Side-chain substitutions in a minibinder directed at phospholipase A2

The target is a phospholipase A2 from a jawed vertebrate, with the sequence: MISTLLCYGDRLRIPLLALNLYGCHCGTGGFGKPLDAVDRCCFLHDCCYRHTRLSLKCHNRVKWQRYKLLCKTSETECQSKSICGRTACECDKQLAECLTVAKPQRKHSFYKRDLCQGAKGSCPAMHQNWTKTLH

The starting minibinder, of 92 residues, has the sequence: MRVPLSERGKEFLKKQLKALEDYFGEEKTKREKGVGVKAYKNESIELAPTLNFFINSGFDPGQIRELAFILGAADQLEELLKVNEKFRKFFQ

Here is the predicted structure of the unmutated complex.
């Protein structure tokens, strides 16, 4: 994940080191309704990993799946041959692309997770571009 | 344990500290983000405080191994896990 996000570098609108404490869904765990577009990017990333684990029957540690990628100026290319490695890479690529569009709000950084409430919604079909579903 | 930064690690931290400062502002950055990020002088880091910063920033074991590799600290991380039970348990 880290290497994939670094391919996007300055195009990320939130600092990489601040991402995992953002909102209700960025980082480990996830609870409640996503707070904003950045948090929805993280929720969709969680959904992508869940799909890889359950529907493709990949190992439970899909988030630790090692994969190979190529950083290109116009597009990052996932190069893993296994379905699990390739799909994990695609999940991380889609997160990075989502984070180039989603505008962060500083008030949601270091968000207190006890304040997360509501239903998080269903995971959408994993064939769609996440940026088309941001609001 | 003080670890010399790789060239990639120096560039990574320089960019990330700048991004954090631009995003949060200088005054608020010190306390809200933990202690490890400011422990270096662009040449080296203190490994244990830096790992605690990554853990407290919500990074998982795999992500922290990637970060350690970028910093040039992968071997020193493995050495630390041999002698520090608290970190070893986190990475298991």

All structures and effects on binding described here are computed predictions, and none is an experimental measurement.

The first step mutates binder glycine 58, in a loop, to arginine, and is strongly disfavored by the calculation. Arg58 keeps the backbone hydrogen bond to target Asn20 and adds packing against Asn20, Leu21 and Arg113. Repulsion between the arginines may contribute to the penalty in this background, although the contacts alone do not establish this. The starting design remains the running best.

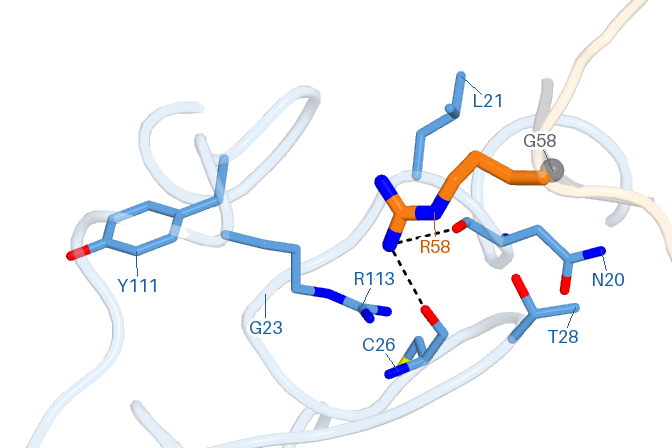
Glycine 58 to arginine, with the old side chain in gray, the new one in orange and target residues, including Asn20, Leu21 and Arg113, in blue. These views use one predicted model apiece and draw its polar contacts as dashes; the discussion ignores those that don't recur across predictions.

Changing glutamate 66 to arginine, in binder helix 4, is expected to reduce affinity greatly. Glu66 hydrogen-bonds to the backbone of target Met1, Ile2 and Ser3 and to the Ser3 side chain, a natural role for a carboxylate at the start of a helix. Arg66 finds no lasting partner, the binder shifts, and its Phe12 leaves target Leu6 and Leu16. A positive charge probably suits this site poorly, and the mutation is dropped.

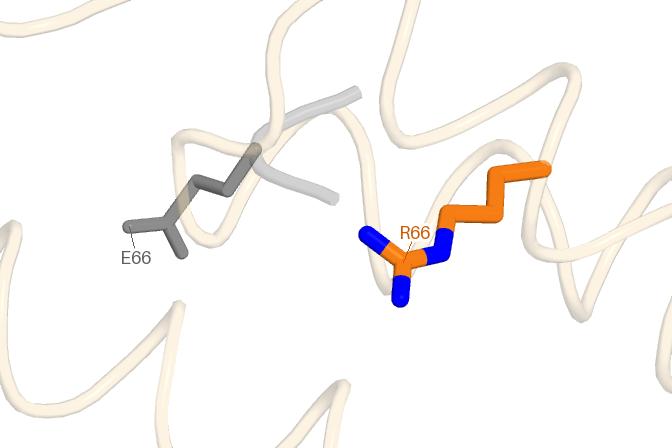
Glutamate 66 to arginine, with the old binder superimposed on the new pose.

Glutamine 16 to glutamate and glutamate 21 to aspartate, both in binder helix 1, together leave predicted affinity about the same. Glu16 preserves the packing against target Leu17, extends it to Leu16 and accepts hydrogen bonds from the backbone of both. Neither residue at position 21 engages the target, and the pair is not retained.

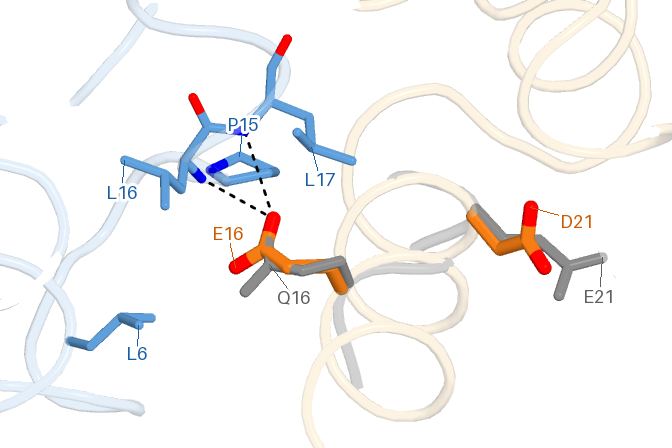
Glutamine 16 to glutamate and glutamate 21 to aspartate, with target Leu6, Pro15, Leu16 and Leu17.

The calculation is indifferent to phenylalanine 69 to glutamate in binder helix 4. The ring has no persistent contact with the target, whereas Glu69 forms a salt bridge with target Arg66. The cost of taking water from the charges may offset their attraction. The running best is unchanged.

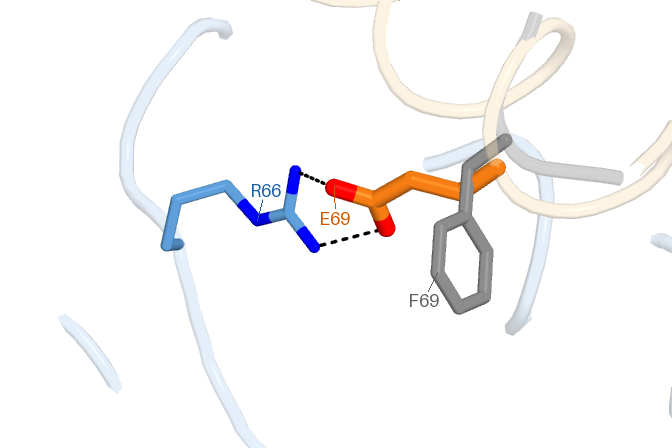
Phenylalanine 69 to glutamate, with target Arg66.

With glycine 36 to isoleucine, in binder helix 2, the modelled interface improves. Neither residue holds the target directly, but binder Gln16 and Lys33 gain hydrogen bonds to the backbone of target Leu17, and binder Tyr23 reaches target Ala18. Replacing a flexible glycine may steady the helix and position its neighbours. This variant becomes the running best.

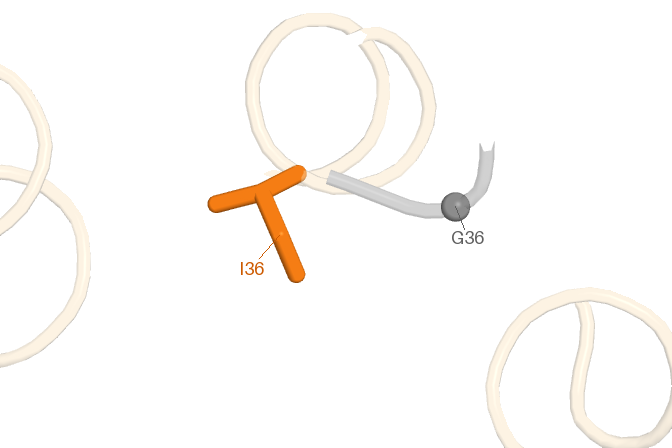
Glycine 36 to isoleucine, with the old binder overlaid on the new pose.

Lysine 33 to phenylalanine, in the same helix, is expected to enhance affinity. The lysine's hydrogen bond to the target backbone gives way to a ring resting against target Leu17, Ala18 and Phe110, and binder Ile36 now meets Leu17 too. Covering this nonpolar patch apparently outweighs the loss of that bond and of the contacts just gained by binder Gln16 and Tyr23. Phe33 is carried forward with Ile36.

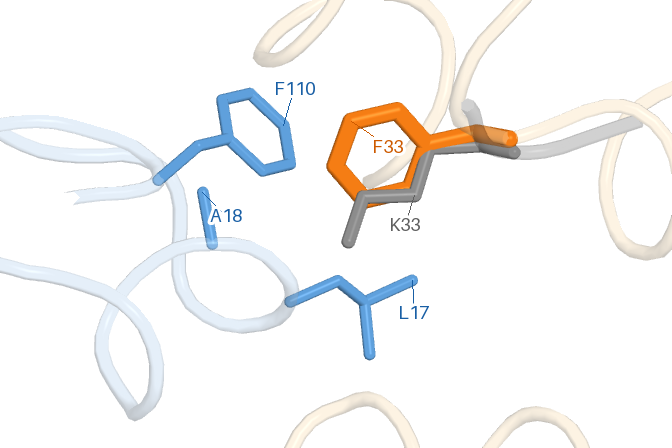
Lysine 33 to phenylalanine, with target Leu17, Ala18 and Phe110.

Mutating asparagine 56 to aspartate, in binder helix 3, makes little computed difference. Both side chains only graze target Leu21, so the added charge probably has little to act on. Asn56 stays.

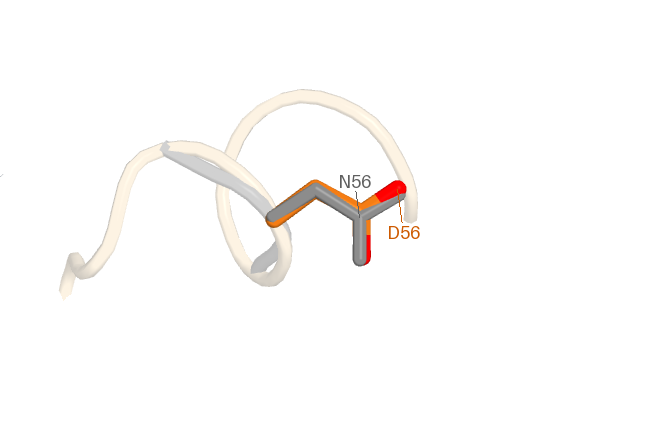
Asparagine 56 to aspartate in the binder.

The next step pairs glutamate 32 to proline, in binder helix 2, with glycine 58 to asparagine, and is neither favored nor disfavored. Pro32 lies against target Phe110 as the glutamate does, though binder Lys28 loses touch with that ring. Asn58 adds packing and hydrogen bonding with target Asn20 and a main-chain hydrogen bond with Thr28. Their separate effects are unknown, and neither is kept.

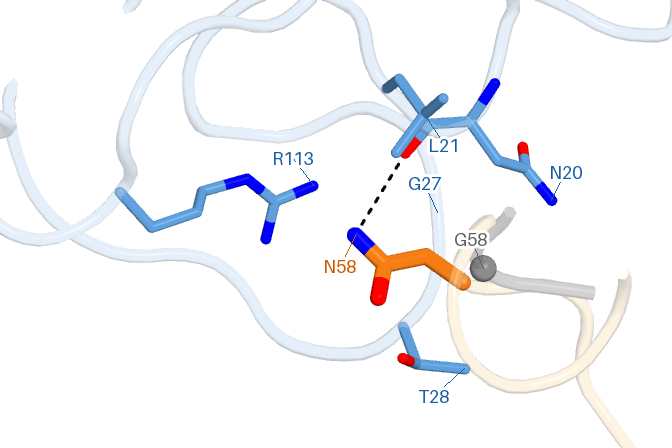
Glycine 58 to asparagine, with target Asn20, Leu21 and Thr28.

Tyrosine 23 to phenylalanine, in binder helix 1, is expected to leave affinity largely unaltered. Removing the hydroxyl ends a hydrogen bond to target Ser109, but the ring still sits against Pro15, Pro104 and Arg106. That bond therefore seems dispensable. The running best keeps tyrosine.

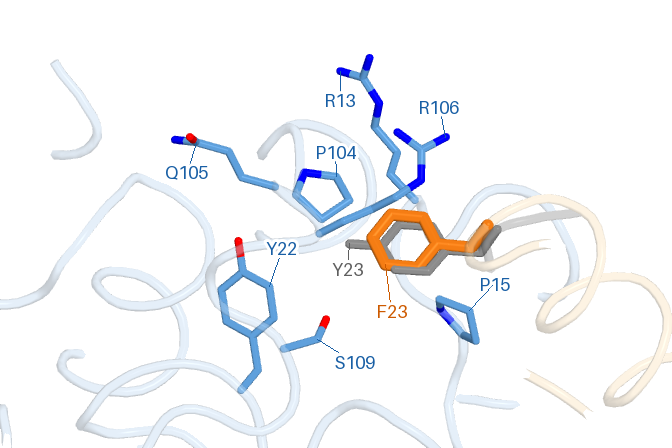
Tyrosine 23 to phenylalanine, with target Pro15, Pro104, Arg106 and Ser109.

Combining glycine 58 to arginine with phenylalanine 69 to glutamate is favored by the calculation, and both enter the running best. Binder Arg58 again lies against target Asn20, Leu21 and the like-charged Arg113, but now also meets Gly27 and forms a main-chain hydrogen bond with Thr28. Binder Glu69 and Asp60 gain salt bridges to target Arg66 and Lys63, respectively, while binder Tyr23 loses its bond to Ser109. Neither mutation helps alone in the starting design, so the gain may depend on their pairing, on the presence of Phe33 and Ile36, or on both.

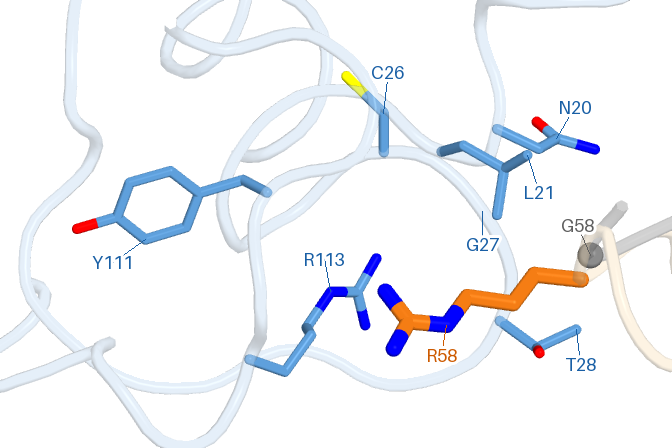
Glycine 58 to arginine, with target Asn20, Gly27, Thr28 and Arg113.

The modelled interface holds level after leucine 67 to phenylalanine, in binder helix 4. The larger side chain keeps target Ile2 and reaches Leu17, while binder Ala19 parts from target Pro15. Leucine appears to supply enough nonpolar surface already, and it stays.

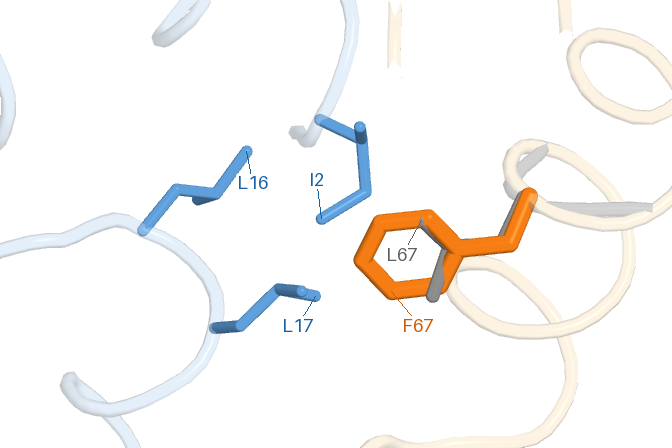
Leucine 67 to phenylalanine, with target Ile2, Leu16 and Leu17.

Alanine 19 to valine, in binder helix 1, has no clear effect on predicted affinity. Either residue touches target Pro15, but with valine, binder Ile36 loses target Leu17 and binder Phe59 loses Ile2 and Asn20. The extra bulk finds no new partner and is not adopted.

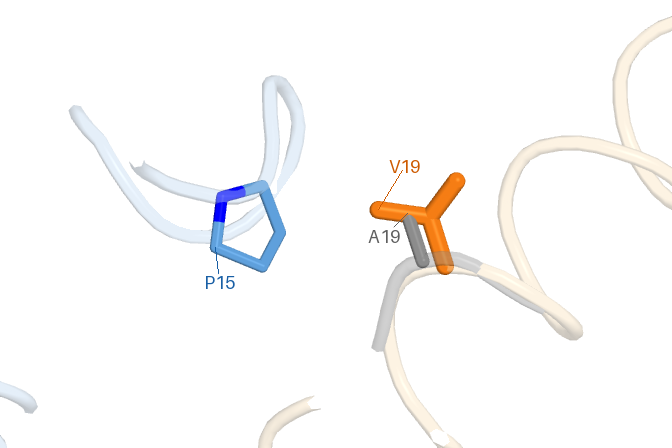
Alanine 19 to valine, with target Pro15.

Reversing a binder charge through glutamate 69 to arginine is roughly neutral in the calculation. The salt bridge with target Arg66 is replaced by packing between like-charged side chains. This tolerance suggests that the bridge contributes little by itself, although Glu69 is retained.

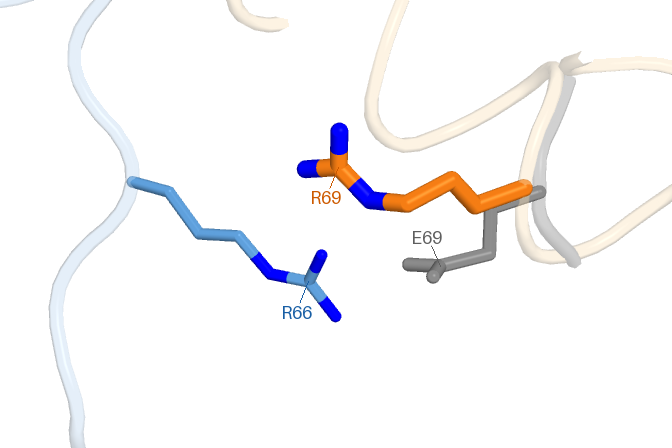
Glutamate 69 to arginine, with target Arg66.

Made alone in the running best, glutamine 16 to glutamate brings no appreciable change in expected affinity. Where binder Gln16 touches only target Leu17, Glu16 also meets Pro15 and Leu16 and bonds to the backbone of both leucines. Binder Leu20 meanwhile loses Leu17, which may cancel any gain. Gln16 remains.

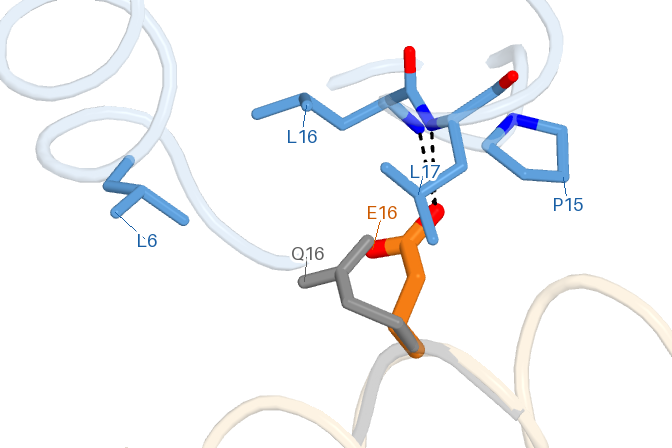
Glutamine 16 to glutamate, with target Pro15, Leu16 and Leu17.

When tyrosine 23 to arginine accompanies leucine 67 to lysine, the modelled interface deteriorates sharply. Binder Arg23 still touches target Pro15 and Pro104 but brings a positive charge close to Arg106, while binder Lys67 sets a charged side chain against nonpolar target Ile2. The salt bridge from binder Asp60 to target Lys63 also disappears. Either mismatch could account for the result, and both mutations are discarded.

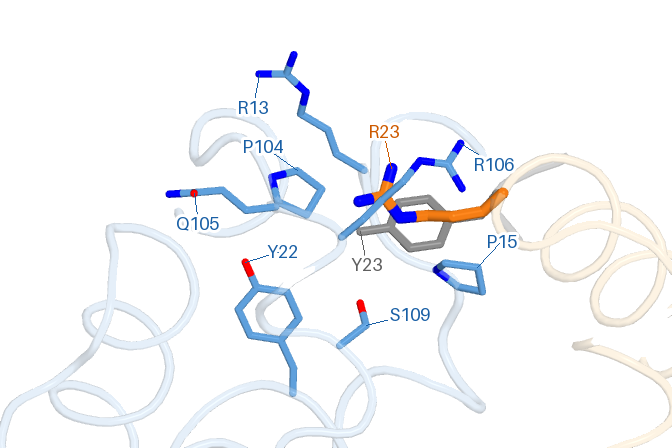
Tyrosine 23 to arginine, with target Pro15, Pro104 and Arg106.

Lysine 28 to valine, in binder helix 2, together with glutamate 66 to tryptophan, leaves computed affinity much as it is. Val28 maintains the contact with target Phe110. Trp66 gives up the hydrogen bonds at the target's N-terminus but lies against Ile2, Ser3 and Leu6, so packing may compensate, possibly with help from Val28. The pair is not carried forward.

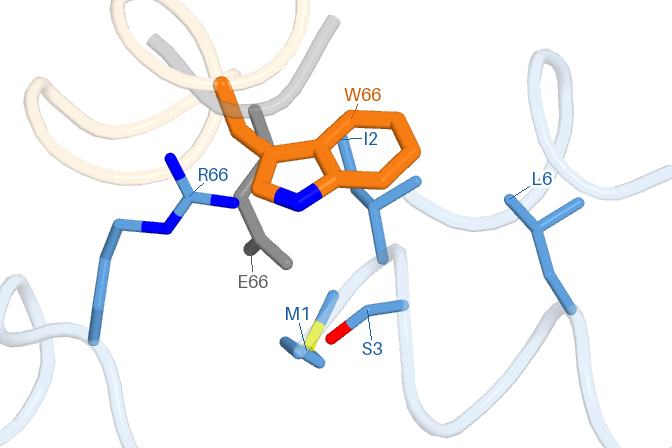
Glutamate 66 to tryptophan, with target Met1, Ile2, Ser3 and Leu6.

The calculation registers little difference for phenylalanine 24 to leucine, in binder helix 1. The smaller residue keeps target Phe110 but no longer reaches Ala18 or Ser109. Binder Tyr23 regains its hydrogen bond to Ser109, perhaps making up for this. Phe24 stays.

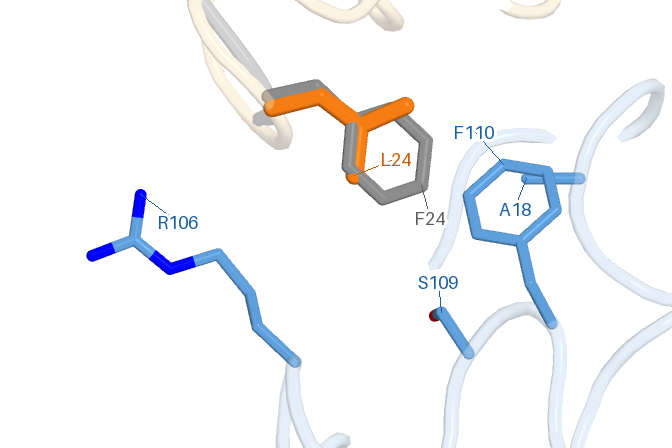
Phenylalanine 24 to leucine, with target Ala18, Ser109 and Phe110.

Proline 4 to lysine, in the binder's first strand, and arginine 8 to lysine, in helix 1, jointly have little predicted effect. Neither position engages the target before or after. Binder Ala19 and Phe59 lose some packing, for no reason evident from the contacts, and the running best stands.

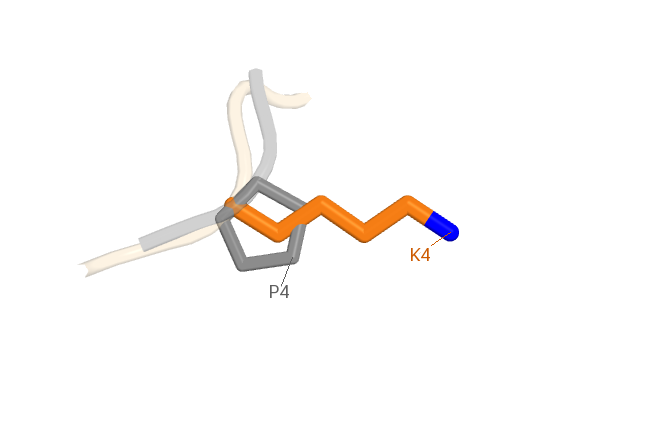
Proline 4 to lysine in the binder.

The best design overall carries lysine 33 to phenylalanine, glycine 36 to isoleucine, glycine 58 to arginine and phenylalanine 69 to glutamate. It is strongly favored over the start by the calculation, and its sequence is: MRVPLSERGKEFLKKQLKALEDYFGEEKTKREFGVIVKAYKNESIELAPTLNFFINSRFDPGQIRELAEILGAADQLEELLKVNEKFRKFFQ

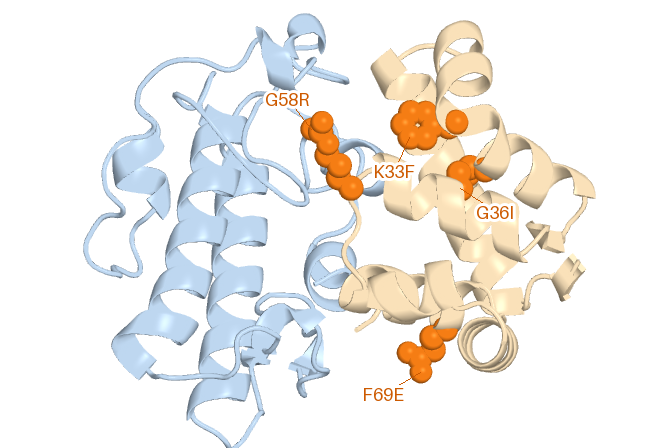
The final complex, with the target in pale blue, the binder in pale orange and side chains that differ from the start as orange spheres.

Against this target, the predictions favor nonpolar coverage of Pro15, Leu17, Ala18 and Phe110. The clearest individual gains come from binder Phe33 and from isoleucine in place of glycine at 36. Beside them, position 23 suits an aromatic ring, with or without a hydroxyl, and position 24 accepts phenylalanine or leucine. At the target's N-terminus, the model favors a hydrophobic binder residue at 67 and a hydrogen-bonding glutamate at 66, though tryptophan is tolerated there alongside Val28. In the binder loop facing target Asn20, Arg58 is favored only in the company of Glu69, Phe33 and Ile36, after which position 69 tolerates either charge.

The predictions argue against arginine at binder position 66, against Arg23 combined with Lys67, and against Arg58 alone in the starting design. Extra hydrogen bonds at 16 and extra bulk at 19 or 67 bring no expected gain in affinity.